Student: I have two sequences. The target is an acyl carrier protein from Phascolarctobacterium sp., possibly one domain of it.
Target: MELKEKLALIEEIFDVEEGSLTPETLLADVDEWDSIAALSLIVMLDENFEKTVSGAQIKALESVNDILVYMN
The starting binder is a nanobody.
Starting binder: QVQLQESGGGLVQAGGSLRLSCAASGQTLSSYITGWFRQAPGKEREFVALINRRSRLGYYADSVQGRFTISRDNAETTVYLQMNSLKPEDTAVYYCAATRGYSVFFASKYDYWGQGTQVTVSS

Co-folded model of the target and the binder:
């Protein structure tokens, strides 16, 4: 899966404009990054990448790139 | 396009059980996340449960965790919601919904909906 496609999945979860996120984007700067977005991310990582991510791992995320590390 | 039809609703006393069914036609549910939402009078539709399309893991709203179980048949044409230990607060119209999207806890993000089935829990 290409980087642009991975970013599009994350943008859909956050319900933000296409192309608005970069790997360097800090999650603290994304107002849409909330507990519901975190739950949707857990579901998406399980569905598309077969990754089981704990609540502690979700809380450790700081940037979009930290999410991208799970998307392999 | 997938078409969804709920069944199994009815009147039940508090503490009782019901099993809802959501039958898919047109396509199987294998490429969809399928979930249940409910709407009480005067309220917005709220998330109840969903089942992943691949792992078949269920995810539940806090208000139903431990009481409701979502499952899907092996043919991937029917999703079930087993509702145990029902409370009057569970009274609502229950809707089956399906999506290929990823923001799965919001009703507005689901593309396909059934017509709903009434569940009434009396005290």
């Amino acid at each position: 899966m290409e980087l642009k496609e991975k970013l599009a999945l994350i943008e859909e979860i956050f319900d933000v404009e296409e192309g608005s996120l970069t790997p360097e984007t800090l999650l603290a700067d994304v107002d849409e990054w909330d507990s519901i977005a975190a739950l949707s991310l857990i579901v998406m990582l399980d569905e598309n990448f077969e990754k089981t991510v704990s609540g502690a791992q979700i809380k450790a995320l700081e940037s979009v790139n930290d999410i991208l590390v799970y998307m392999n | 396009q997938v078409q969804l039809q709920e069944s199994g609703g009815g009147l039940v006393q508090a503490g009782g059980s019901l099993r809802l069914s959501c039958a898919a036609s047109g396509q199987t549910l294998s490429s969809y996340i399928t979930g249940w939402f409910r709407q009480a009078p005067g309220k917005e539709r709220e998330f109840v449960a969903l089942i992943n399309r691949r792992s078949r893991l269920g995810y539940y709203a806090d208000s139903v965790q431990g009481r409701f179980t979502i499952s899907r048949d092996n043919a991937e044409t029917t999703v079930y919601l087993q509702m145990n230990s029902l409370k009057p607060e569970d009274t609502a119209v229950y809707y089956c919904a399906a999506t290929r999207g990823y923001s799965v806890f919001f009703a507005s993000k689901y593309d396909y909906w059934g017509q709903g089935t009434q569940v009434t829990v009396s005290s």
Where do the two meet?

Tutor: Every structure and every binding outcome we discuss is computed by a structure prediction model, not measured at the bench. Numbering simply runs along each chain, not by an antibody scheme. The modelled site on the target mixes acids (E12, D15, D46, E47) with greasy side chains (L9, I13, I36, L39, V43, M44). From the binder's CDR2, N52 and S55 hydrogen-bond to D46, R53 forms a salt bridge with E47, and Y59 packs on V43. From CDR3, Y102 lies against L9, E12, I13 and M44, F105 against I36, L39, S40 and V43, and F106 against I36, while K109 pairs with D15.

Student: The first variant carries two mutations, R53D in CDR2 and F106I in CDR3. What happens?

Tutor: The pair is predicted to improve binding strongly, so D53 and I106 join the baseline. The contacts don't explain why. R53 had a salt bridge with target E47, whereas D53 places a like charge near it, keeping only the hydrogen bond from its own backbone. I106 still packs on I36, as F106 did. With both changed at once, neither can take the credit.

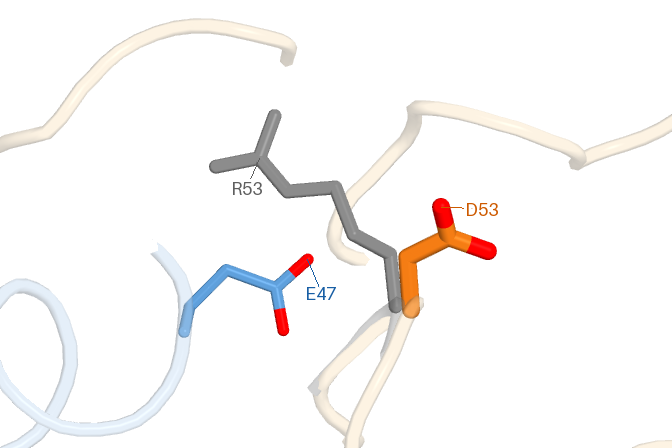
Close-up of R53D beside target E47, with the old side chain in gray, the new one in orange and the target in blue. Only one of the repeated predictions is pictured each time, with dashes for its possible hydrogen bonds; only those that persist from model to model count as bonds in the text.

Student: Next, N52H in CDR2 together with F105V in CDR3?

Tutor: Predicted binding drops sharply, and the baseline stays put. N52 had been hydrogen-bonding to D46 and packing on E47, and F105 had been packing on L39, S40 and V43. The model can't place the variant reliably, so its new contacts can't be read. Valine is smaller than phenylalanine and may fill the greasy patch less well, but N52H could equally be at fault.

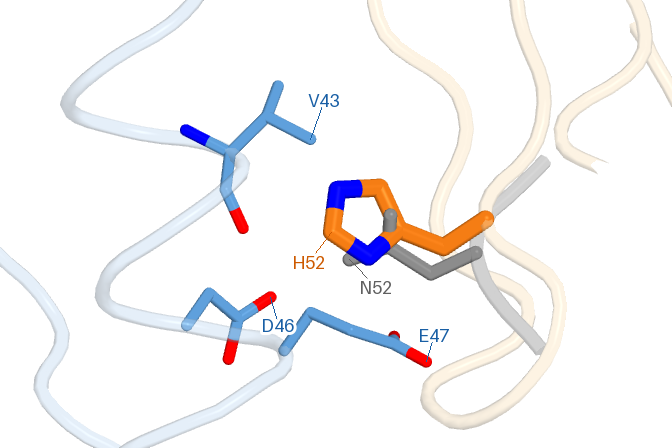
Close-up of N52H, with target residues V43, D46 and E47.

Student: What about S55A with Y59F, both in CDR2?

Tutor: This variant is predicted to impair binding severely, so it is dropped. In the baseline, S55 and Y59 both hydrogen-bond to D46, and Y59 also packs on V43. Alanine and phenylalanine lack the hydroxyls of serine and tyrosine, so losing polar contact with D46 is a plausible cause. No dependable pose emerges to confirm it, or to separate the two mutations.

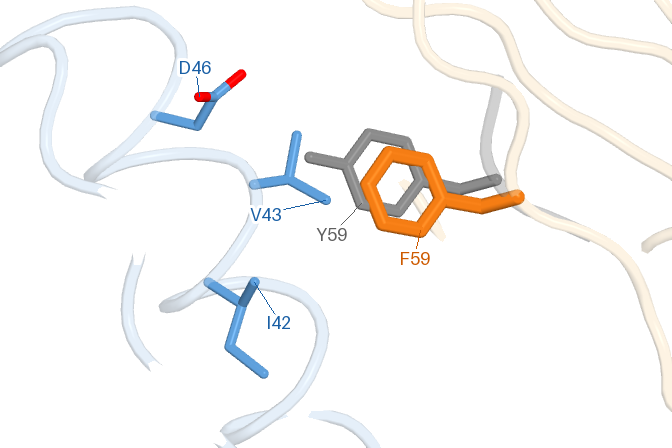
Close-up of Y59F, with target residues I42, V43 and D46.

Student: And N52H again, this time with K109Y in CDR3?

Tutor: The modelled interaction gets much weaker, and the baseline is kept. K109 had a salt bridge with target D15, which an uncharged tyrosine cannot replace; that may contribute. But N52H is here too, and the predicted placement is again too uncertain to share out the blame.

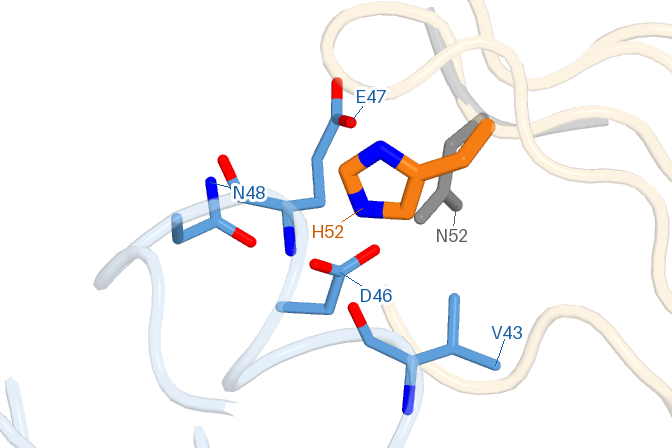
Close-up of N52H laid onto the earlier design's pose, with target residues V43, D46, E47 and N48.

Student: Suppose S55 becomes histidine and S103, in CDR3, becomes tyrosine: S55H with S103Y.

Tutor: Another large predicted loss, so neither is carried forward. S55 was hydrogen-bonding to D46, and the side chain of S103 to the backbone of E12. Both replacements are much bulkier than serine, and may not fit where it did. That stays a guess, since the model gives no trustworthy view of either new side chain.

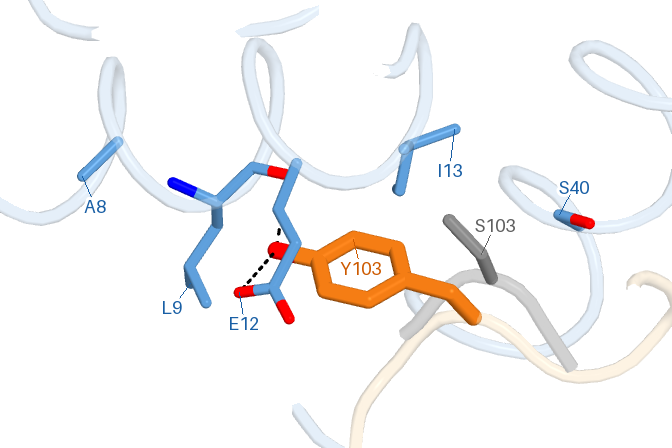
Close-up of S103Y, with target residues A8, L9, E12, I13 and S40.

Student: Now a single mutation, N52L. It swaps a polar side chain for a greasy one near D46 and E47.

Tutor: Predicted binding is essentially unchanged, and the baseline stays as it is. L52 packs on D46, but N52's hydrogen bond to that residue goes, as does the one from S55. Meanwhile the binder's Y102 gives up E12 and picks up packing on E47 and N48. Perhaps these shifts offset one another; at least in this baseline, the polar group at 52 looks dispensable.

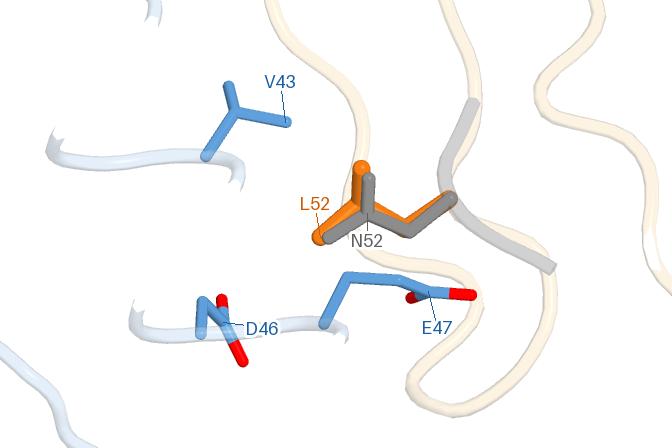
Close-up of N52L, with target residues V43, D46 and E47.

Student: F105G, alone, strips the side chain from that CDR3 position. Does it matter?

Tutor: It is predicted to impair binding, so F105 stays. The phenylalanine packed on L39, S40 and V43, while glycine makes only slight contact there. The binder's I33, F47 and L50 move in on V43 and L39, yet apparently don't make up for the missing hydrophobic bulk.

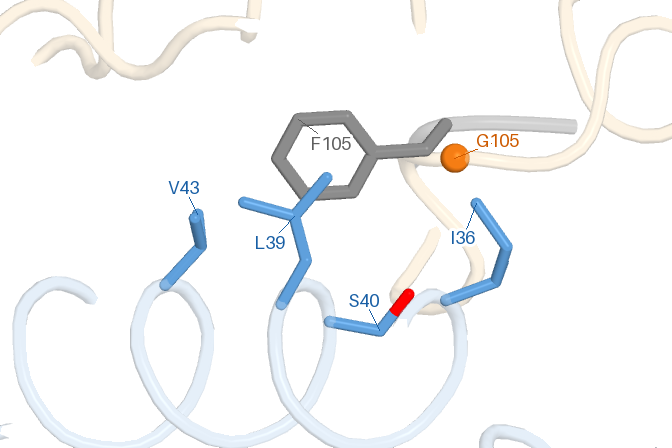
Close-up of F105G, with target residues I36, L39, S40 and V43.

Student: Then S55T in CDR2 with Y102G in CDR3?

Tutor: The modelled interaction gets weaker, and the baseline holds. T55 keeps the hydrogen bond to D46 and adds packing on it. G102 gives up nearly all that Y102 had on L9, E12, I13 and M44, and S103 loses its bond to the backbone of E12. The lost bulk at 102 is the likelier cause, though the pair doesn't prove it.

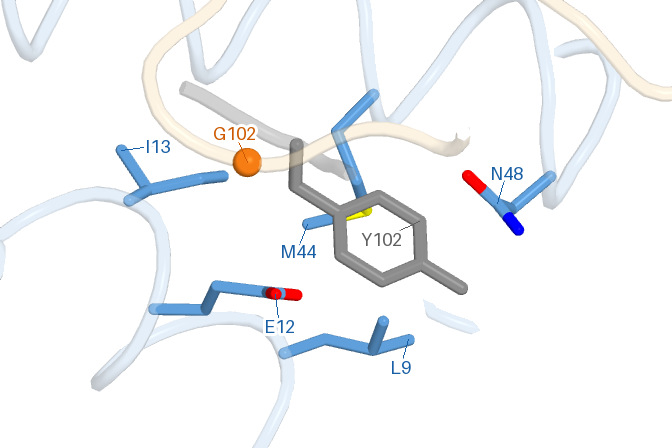
Close-up of Y102G, with target residues L9, E12, I13, M44 and N48.

Student: Two CDR2 mutations again: S55R and L57T.

Tutor: Together they are predicted to improve binding strongly, and both enter the baseline. Where S55 had one hydrogen bond to D46, R55 forms a salt bridge with it, packs on E50, and hydrogen-bonds to T52 and the backbone of E50. T57 hydrogen-bonds to D46, which L57 hardly met. A positive charge suits this acidic stretch, though the pair alone can't divide the gain.

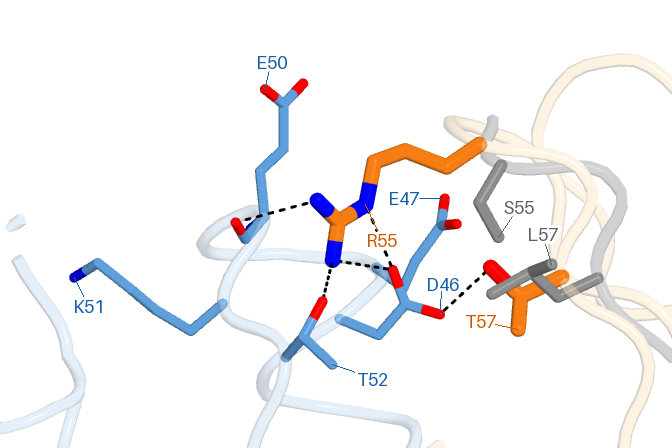
Close-up of S55R and L57T, with target residues D46, E47, E50, K51 and T52.

Student: From that baseline, T57P with Y59P?

Tutor: Predicted binding falls steeply, and both prolines are rejected. T57 and Y59 each hydrogen-bond to D46, and Y59 packs on V43. Proline's side chain can't hydrogen-bond, and its ring restricts the backbone, so either effect could be responsible. The resulting pose is too unsure to tell.

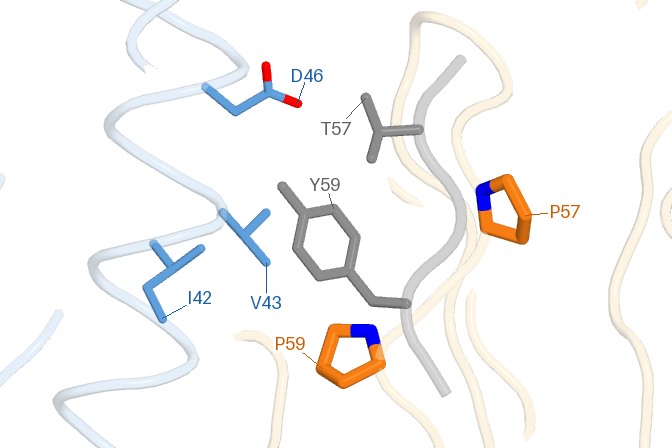
Close-up of Y59P and T57P, with target residues I42, V43 and D46.

Student: L50I is a gentle change on paper, same size and same greasiness. How does it fare?

Tutor: Surprisingly badly: it is predicted to impair binding a great deal, so L50 remains. The contacts don't account for it. I50 packs on V43, which L50 only grazed, and Y102 gains a hydrogen bond to N48. The one listed loss is the binder's I33 coming off E47.

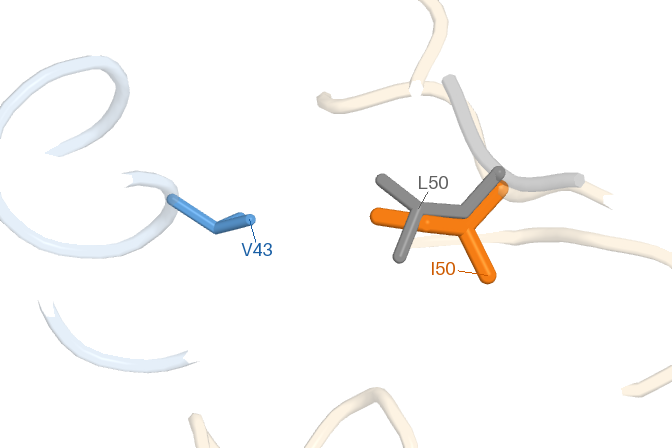
Close-up of L50I, with target residue V43.

Student: What if L50T is combined with R54L, also in CDR2?

Tutor: Binding is again predicted to be far weaker, and the baseline stands. R54 had a salt bridge with E50; L54 packs on E47 and keeps its backbone hydrogen bond there, but has no charge to offer E50. T50 finds no lasting contact. Losing the charge pair may well hurt, but L50T clouds the reading.

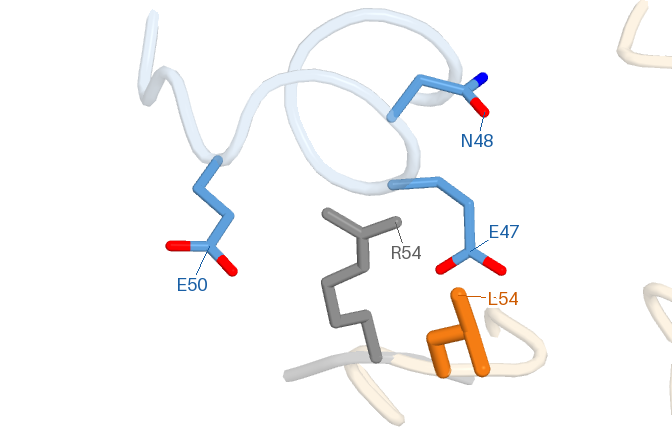
Close-up of R54L, with target residues E47, N48 and E50.

Student: N52M together with R55G?

Tutor: The modelled interaction gets drastically weaker, so N52 and R55 are retained. In this baseline N52 hydrogen-bonds to D46 and E47, and R55 holds D46, E50 and T52. Glycine has no side chain to do any of that, which probably matters. The model is unsure of the new arrangement, and N52M may play a part.

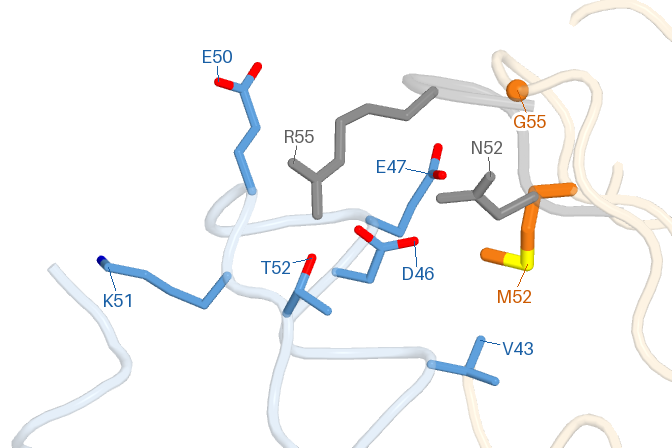
Close-up of R55G and N52M, with target residues V43, D46, E47, E50, K51 and T52.

Student: Y59F returns, now alongside V104F in CDR3. More greasy surface on both loops?

Tutor: More surface, but a far poorer predicted binder, and it is discarded. F59 still packs on V43, and on D46 too, but without the hydrogen bond Y59 made to D46. F104 spreads over S40, V43 and M44, where V104 met only V43. The missing hydroxyl at 59 is one plausible cause; the larger ring at 104 is another.

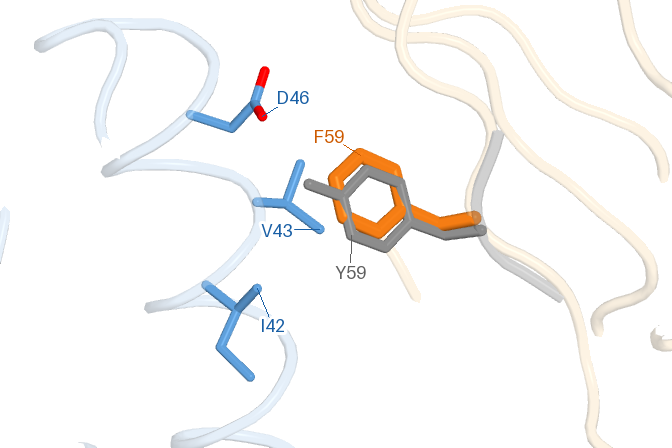
Close-up of Y59F, with target residues I42, V43 and D46.

Student: R55Y, by itself, should test that arginine.

Tutor: It does, and predicted binding collapses, so R55 is kept. Y55 packs on D46 and E50 and hydrogen-bonds to E50, but the salt bridge with D46 and the bond to T52 are gone. N52 also loses its bond to E47. Since nothing else was mutated, the loss belongs to this position, and the missing positive charge is the likeliest reason.

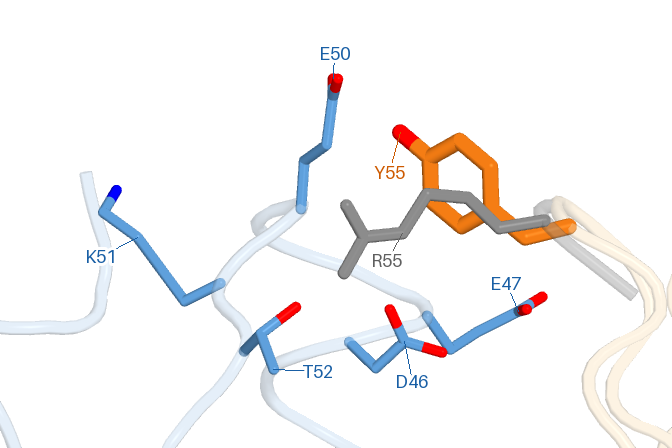
Close-up of R55Y, with target residues D46, E47, E50, K51 and T52.

Student: And Y102L, a single mutation in CDR3?

Tutor: This one is predicted to improve binding, and L102 joins the baseline. It packs on the same L9, E12, I13 and M44, and keeps the backbone hydrogen bond to E12, even though S103 loses its own bond there. The contacts don't show where the gain comes from, but they suggest that a greasy side chain suffices here without an aromatic ring.

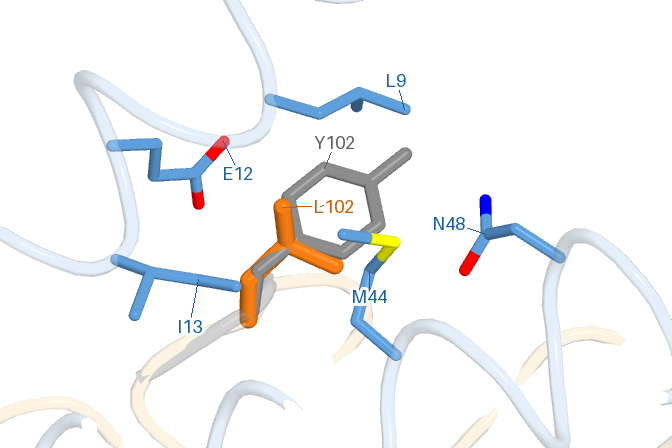
Close-up of Y102L, with target residues L9, E12, I13, M44 and N48.

Student: Which design is best overall, then?

Tutor: The last baseline, which carries R53D, S55R, L57T, Y102L and F106I, and is predicted to bind far better than the starting design.
Final binder: QVQLQESGGGLVQAGGSLRLSCAASGQTLSSYITGWFRQAPGKEREFVALINDRRRTGYYADSVQGRFTISRDNAETTVYLQMNSLKPEDTAVYYCAATRGLSVFIASKYDYWGQGTQVTVSS

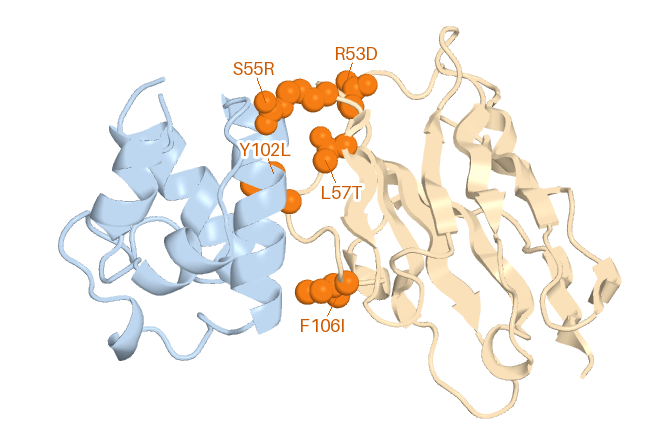
The whole final complex, with the target in pale blue, the binder in pale orange and the side chains that differ from the start as orange spheres.

Student: So what does this target want from a binder?

Tutor: The predictions favor positive charge facing its acids. R55 is the clearest case: changing it to tyrosine alone was costly. R54 opposite E50 and K109 opposite D15 fit the same idea, but were only tested alongside other mutations. D53 is a caution against making it a rule, since it arrived in a favorable pair despite sitting near E47.

Near D46, the predictions favor side chains that can hydrogen-bond, such as Y59 and T57. Both variants with Y59F did badly, though each had a partner mutation.

Against the hydrophobic patch, they favor bulk: phenylalanine at 105 and leucine at 102. Glycine at 105 hurt by itself, and at 102 it hurt in company. I106 also packs on I36, but its own contribution is unresolved.

What to avoid is trading R55 for a neutral residue, emptying 105, or disturbing L50, where even isoleucine was costly for reasons the contacts don't reveal. Prolines at 57 and 59 also look unwise, at least together. Position 52 is less clear: leucine was neutral in an earlier baseline, while histidine and methionine appeared only in poor combinations.